Nanobody mutations against a PIN family toxin component

The target is a putative toxin-antitoxin system toxin component, PIN family, from Cyanophyceae, possibly one domain of it: MKFIIDTNVLVSAILKGREPREVIQFVVDSPNCEWVVSEEILAEYQDVLSRKKFKLTDEVRKEWLDIIDLVTTLVDVRVTIDYY

The starting binder is a nanobody, numbered sequentially along its chain: QVQLVESGGGSVQAGGSLRLSCAASGYTGSIKIMGWFRQAPGKEREGVAALDTGDGSTYYADSVKGRFTVSLDNAKNTVYLQMNSLKPEDTALYYCAASDFRFRIVNPRSLYDYWGQGTQVTVSA

Folding the sequences together gives this model.
Amino acid sequence: MKFIIDTNVLVSAILKGREPREVIQFVVDSPNCEWVVSEEILAEYQDVLSRKKFKLTDEVRKEWLDIIDLVTTLVDVRVTIDYY
Amino acid sequence: QVQLVESGGGSVQAGGSLRLSCAASGYTGSIKIMGWFRQAPGKEREGVAALDTGDGSTYYADSVKGRFTVSLDNAKNTVYLQMNSLKPEDTALYYCAASDFRFRIVNPRSLYDYWGQGTQVTVSA
């Protein structure tokens, strides 16, 4: 089962919101689940995690981006659109 | 909330052994990872060992691999660090840490949610 995780859900999970963390944990822990991203979604994640209002340290930002890089599947939106 | 209390620190001569304990209390059923960190004076806190409470998989820093063993007693909600062949370089304040999130990356320090107060380990030449 493929999931696109909204950027607001990701930020809330990083800021320790219980329900958003449960969503991320379910997708990451479930072998039948796939967290999918496009280049645009990944760029949005990176941009939002860098915003000063969230006060994320460089270490927290790096560690979460490392998790995202490890667990997500990058899909090419242009290739997907061309075939569907 | 989860509370972590370390014990078992002390002074030993080089080549000696110590066993650290970390007792977890409170809402411990949510804990996914338990780990050990250490901080020597003037240095950054560094990861030493970690254990996944679900599948029992472990991580060790290269500097302690083969000498330290992390283990879990589920019945007591207690994680242990068996430290053998201790060296003066192992002298540090040792912290227990826990997370209610199972990370997929190697021992990410900033993602641990709960921390103990630390127990001192001193290894003399």

All structures, and all verdicts on whether binding rises, falls or holds, are computed rather than measured.

1. Binder Ser110, in CDR3, rests against target Val60 and hydrogen-bonds to Glu63. Is predicted binding preserved, improved or reduced following S110R? Result: Reduced. No reliable pose emerges; arginine may be too long for a site that suits a small hydroxyl. The starting sequence remains the working design.

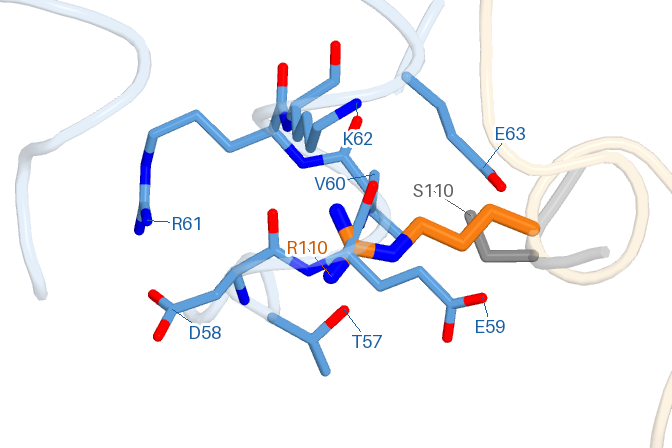
S110R near target Val60 and Glu63, with the old side chain gray, the new one orange and target residues blue. The close-ups each come from a single predicted structure, whose polar contacts are dashed; the text counts only contacts that most of the models share.

2. Binder Arg109 forms a salt bridge with target Glu59 and a backbone hydrogen bond to Glu63, while Leu111 lies against target Trp64. Is the target predicted to be bound less tightly after R109K/L111T? Result: Yes, less tightly, so the pair is dropped. The pose is uncertain, but threonine plausibly covers the tryptophan less well than leucine.

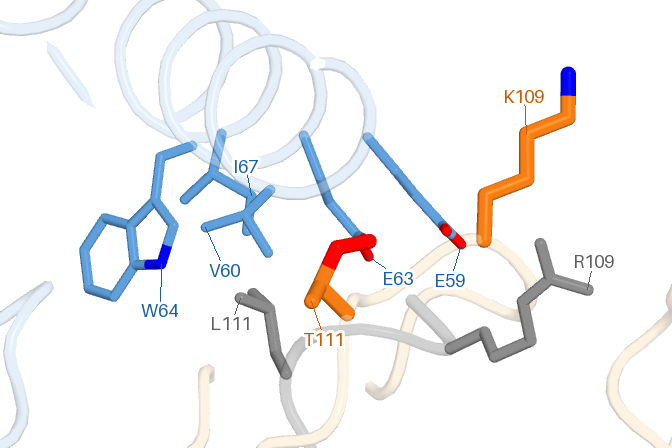
R109K/L111T beside target Glu59, Glu63 and Trp64.

3. F101L/R109M/D113L replaces binder Phe101, which touches target Gln25, along with Arg109 and Asp113, which pair with target Glu59 and Lys16/Arg21 respectively. Claim: this variant and the working design bind about equally in the model. True or false? Result: False; the variant binds better and becomes the working design. Leu101 contacts target Arg21, Ile24, Gln25 and Trp64, Met109 grazes Glu63, and Leu113 meets Lys16. Binder Phe103 also gains target Ile67, and Leu111 a backbone hydrogen bond to Arg21. Broader packing may outweigh the lost salt bridges, though no mutation can be credited alone.

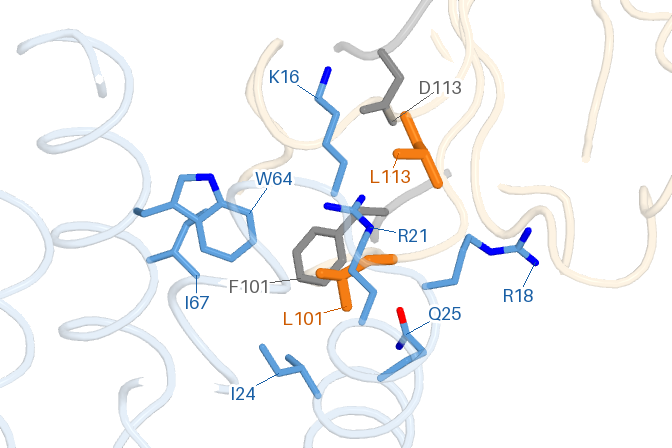
F101L and D113L among target Lys16, Arg21, Ile24, Gln25 and Trp64.

4. Binder Asp100 forms salt bridges with target Arg18 and Arg21. Rate D100S as positive, negative or null for predicted affinity. Result: Strongly negative, most likely, and it is discarded. No dependable pose is found. Neutral serine presumably cannot replace a carboxylate beside these arginines.

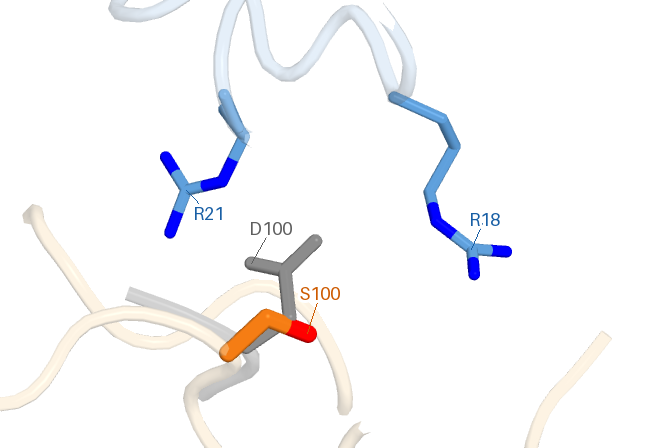
D100S beside target Arg18 and Arg21.

5. Besides Asp100's salt bridges, the binder has Phe103 against target Ile24, Val28, Trp64, Ile67 and Val71, and Tyr112 brushing Lys16. What happens to predicted affinity when D100E/F103L/Y112L is introduced? Result: It falls sharply, and the mutations are dropped. The pose is unresolved. Glutamate keeps the charge but may misplace it, and leucine may fit the hydrophobic patch poorly.

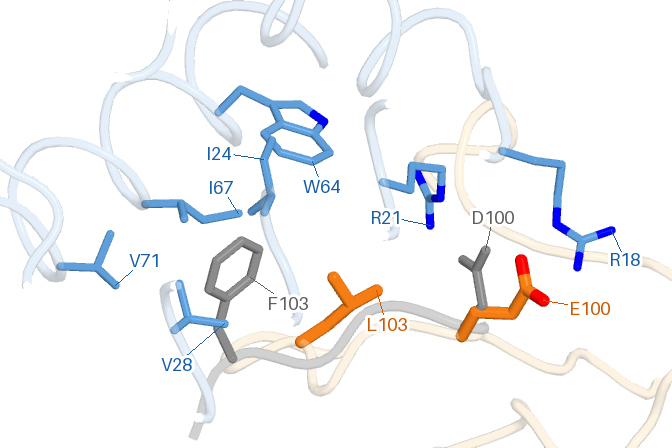
D100E and F103L with target Arg18, Arg21, Ile24, Trp64 and Ile67.

6. Binder Leu101 sits among target Arg21, Ile24, Gln25 and Trp64. Is modelled binding preserved, improved or reduced following L101G? Result: Greatly reduced, so leucine stays. The model cannot place the binder with confidence. Glycine probably leaves a cavity and loosens the loop.

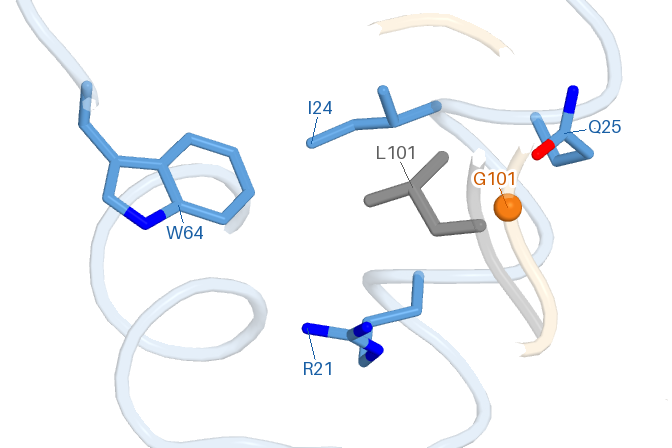
L101G amid target Arg21, Ile24, Gln25 and Trp64.

7. Binder Leu111 touches target Trp64 and bonds to Arg21 through the backbone; Tyr114 hydrogen-bonds to target Arg18. Is the target expected to be bound less tightly after L111F/Y114A? Result: No, about equally tightly, and the working design stands. Phe111 keeps both contacts and adds target Ile67, while Ala114 has no steady partner. Binder Leu101, Pro108 and Leu113 lose target Gln25, Ile67 and Lys16 respectively, so gains and losses may cancel.

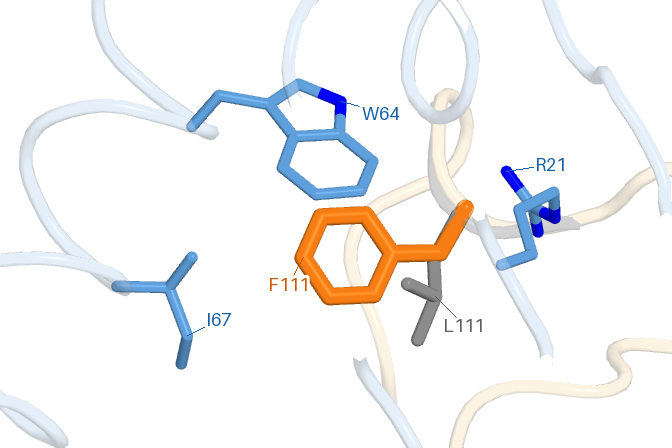
L111F with target Arg21, Trp64 and Ile67.

8. Binder Arg102 makes a backbone hydrogen bond to target Gln25 and a salt bridge with Asp29. Ser110 touches target Val60 and hydrogen-bonds to Glu63 and Trp64. Claim: the R102Y/S110T variant and the working design have about equal predicted affinity. True or false? Result: False; the variant binds far worse and is set aside. It has no trustworthy pose. The lost charge pair, crowding by threonine's methyl group, or both could be responsible.

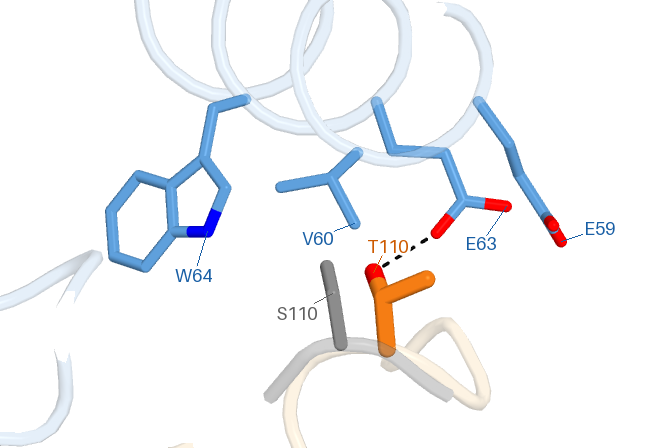
S110T near target Val60, Glu63 and Trp64.

9. L101K alters the binder leucine lying between target Arg21, Ile24, Gln25 and Trp64. Rate it as positive, negative or null for computed affinity. Result: Strongly negative, most likely; leucine is retained. No clear pose forms. Lysine would bring a positive charge near Arg21 and into partly nonpolar surroundings. Together with L101G, this suggests the site needs hydrophobic bulk.

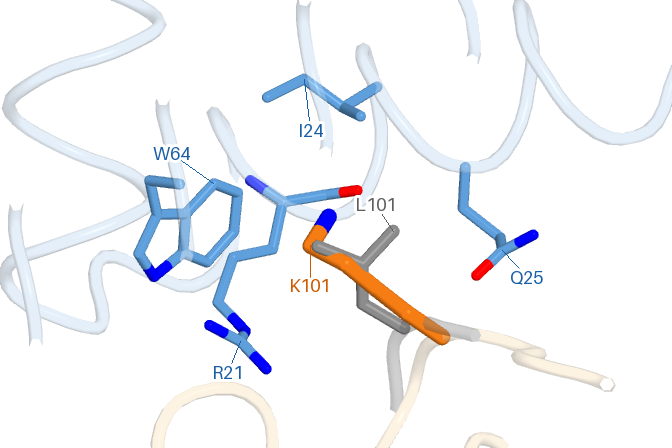
L101K facing target Arg21, Ile24, Gln25 and Trp64.

10. Binder Ser99 hydrogen-bonds to target Arg21, while Tyr112 skims target Lys16 and Leu113 leans on it. What happens to expected affinity with S99T/Y112Q/L113F? Result: It falls steeply, and none is kept. Larger residues at 99 and 113 might crowd the target, but with the pose unsettled the cause remains open.

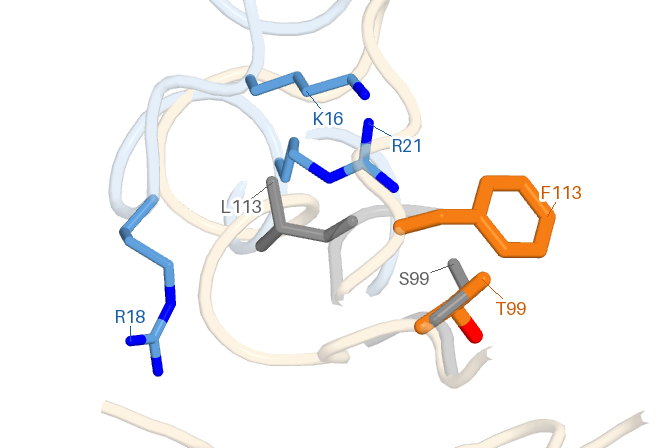
S99T and L113F near target Lys16, Arg18 and Arg21.

11. Binder Lys32, in CDR1, lightly touches target Gln25 and Asp29, and Tyr114 hydrogen-bonds to target Arg18. Is predicted binding preserved, improved or reduced following K32T/Y114W? Result: Greatly improved, giving a new working design. Thr32 only brushes Gln25, and Trp114 makes no lasting target contact, so the contacts do not explain the gain.

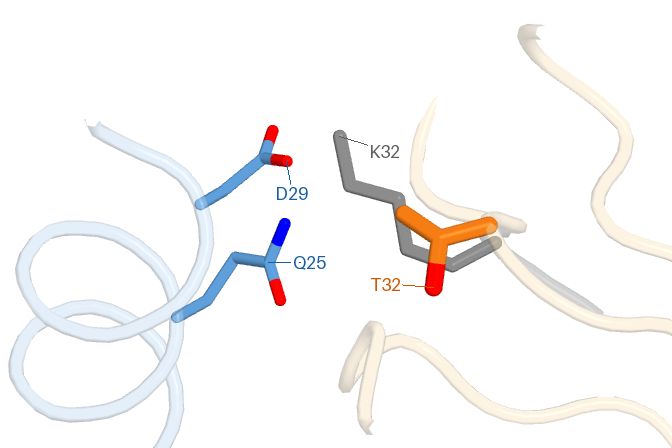
K32T beside target Gln25 and Asp29.

12. Binder Pro108 rests on target Glu63 and Ile67. Will the target be bound less tightly in the model after P108F? Result: No, more tightly, and the mutation is carried forward. Phe108 keeps both contacts and adds target Trp64. The larger ring probably buries more of this helix's nonpolar surface.

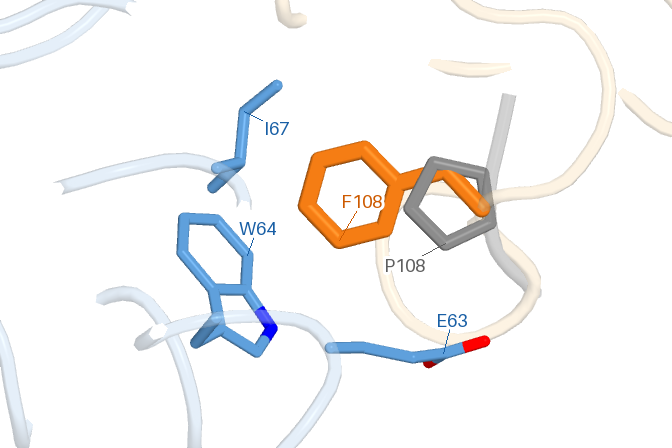
P108F against target Glu63, Trp64 and Ile67.

13. Binder Thr32 grazes target Gln25, and Phe103 covers target Ile24, Val28, Trp64, Ile67 and Val71. Claim: T32F/F103Y leaves predicted binding about equal. True or false? Result: False; the variant binds much worse and is dropped. Its pose is unreliable. Tyrosine may push a hydroxyl into the hydrophobic patch, or Phe32 may be too bulky.

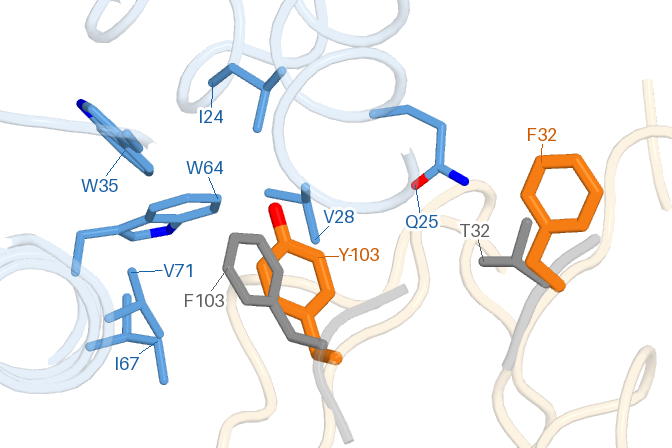
T32F/F103Y with target Ile24, Gln25, Val28, Trp64 and Ile67.

14. Binder Ile105 contacts target Ile67. Rate I105F as positive, negative or null for predicted affinity. Result: Null, most likely, so the working design is unchanged. Phe105 lies on target Leu70 and Val71 instead. Binder Phe108 trades target Trp64 for Asp66 and Leu70, and Leu111 picks up Trp64. The packing seems redistributed with little net benefit.

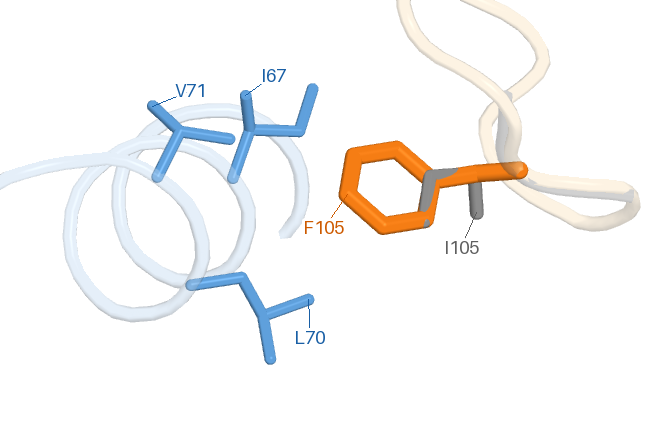
I105F near target Ile67, Leu70 and Val71.

15. Binder Thr32 skims target Gln25, Phe103 spans the patch from target Ile24 to Val71, and Ile105 meets target Ile67. What happens to computed affinity with T32K/F103M/I105F? Result: It rises, and all three are kept. The restored Lys32 lies against Gln25, Met103 touches only Ile67, and Phe105 reaches Leu70 and Val71. Binder Phe108 and Leu111 rearrange as in design 14. Since I105F alone was neutral, the gain appears to need at least one other mutation; flexible methionine may accommodate the new ring.

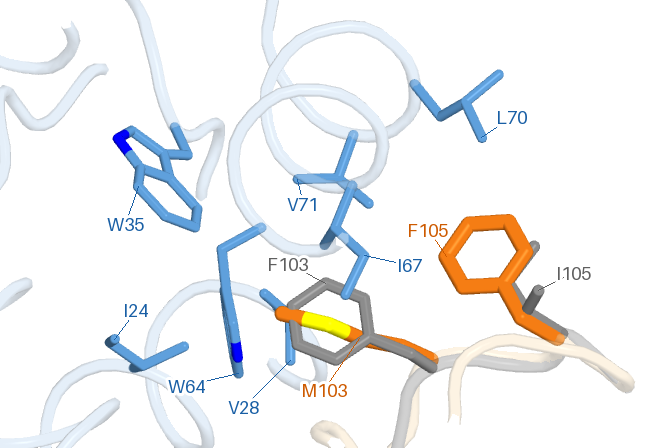
F103M and I105F with target Trp64, Ile67, Leu70 and Val71.

16. Binder Asp100 pairs with target Arg21, Arg102 bonds to target Gln25 and Asp29, and Phe108 covers target Glu63, Asp66, Ile67 and Leu70. Is predicted binding preserved, improved or reduced following D100Q/R102Q/F108Y? Result: Greatly reduced, so the mutations are not kept. Tyr108 retains its partners, but Gln100 merely brushes target Gln25 and Asp29, and Gln102 just Asp29. The binder shifts, gaining contacts with target Val28, Glu59 and Trp64 while Leu101 leaves Arg21 and Ile24, and Lys32 leaves Gln25. Losing both salt bridges is the likeliest cause.

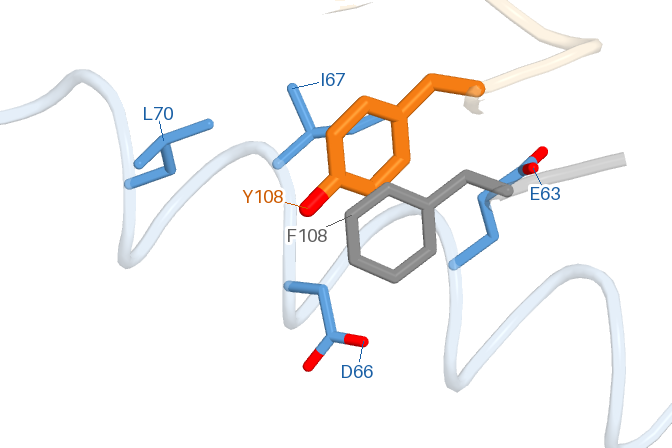
F108Y against target Glu63, Asp66, Ile67 and Leu70.

The best overall is design 15, which carries F101L/F103M/I105F/P108F/R109M/D113L/Y114W and is predicted to bind far better than the start, with a confidently modelled interface: QVQLVESGGGSVQAGGSLRLSCAASGYTGSIKIMGWFRQAPGKEREGVAALDTGDGSTYYADSVKGRFTVSLDNAKNTVYLQMNSLKPEDTALYYCAASDLRMRFVNFMSLYLWWGQGTQVTVSA

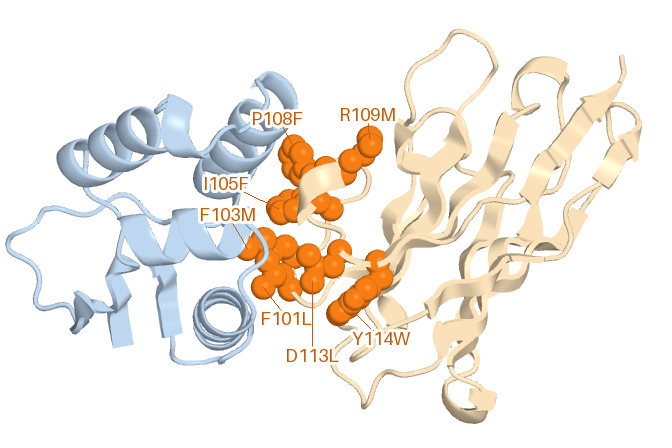
The final complex, with the target pale blue, the binder pale orange and side chains that differ from the start as orange spheres.

Against this target, the predictions favor a CDR3 that lays hydrophobic side chains across two helices. Binder Leu101 fits beside target Ile24 and Trp64, Met103 and Phe105 cover Ile67, Leu70 and Val71, Phe108 lies along the helix from Glu63 to Leu70, and a large nonpolar residue at 111 meets Trp64. Leu113 rests on target Lys16 and Arg21. Binder Trp114 accompanies a large predicted gain, for reasons unknown.

The favored polar anchors on the binder are aspartate at 100 for target Arg21, arginine at 102 for target Asp29, and a small serine at 110 for target Glu63 and Trp64. The starting salt bridges from 109 and 113 appear dispensable. The predictions argue against neutralizing Asp100, putting glycine or lysine at 101, or putting arginine at 110. Replacing Arg102 or Tyr112, or placing leucine or tyrosine at 103, also looks risky, though these were tried only alongside other mutations.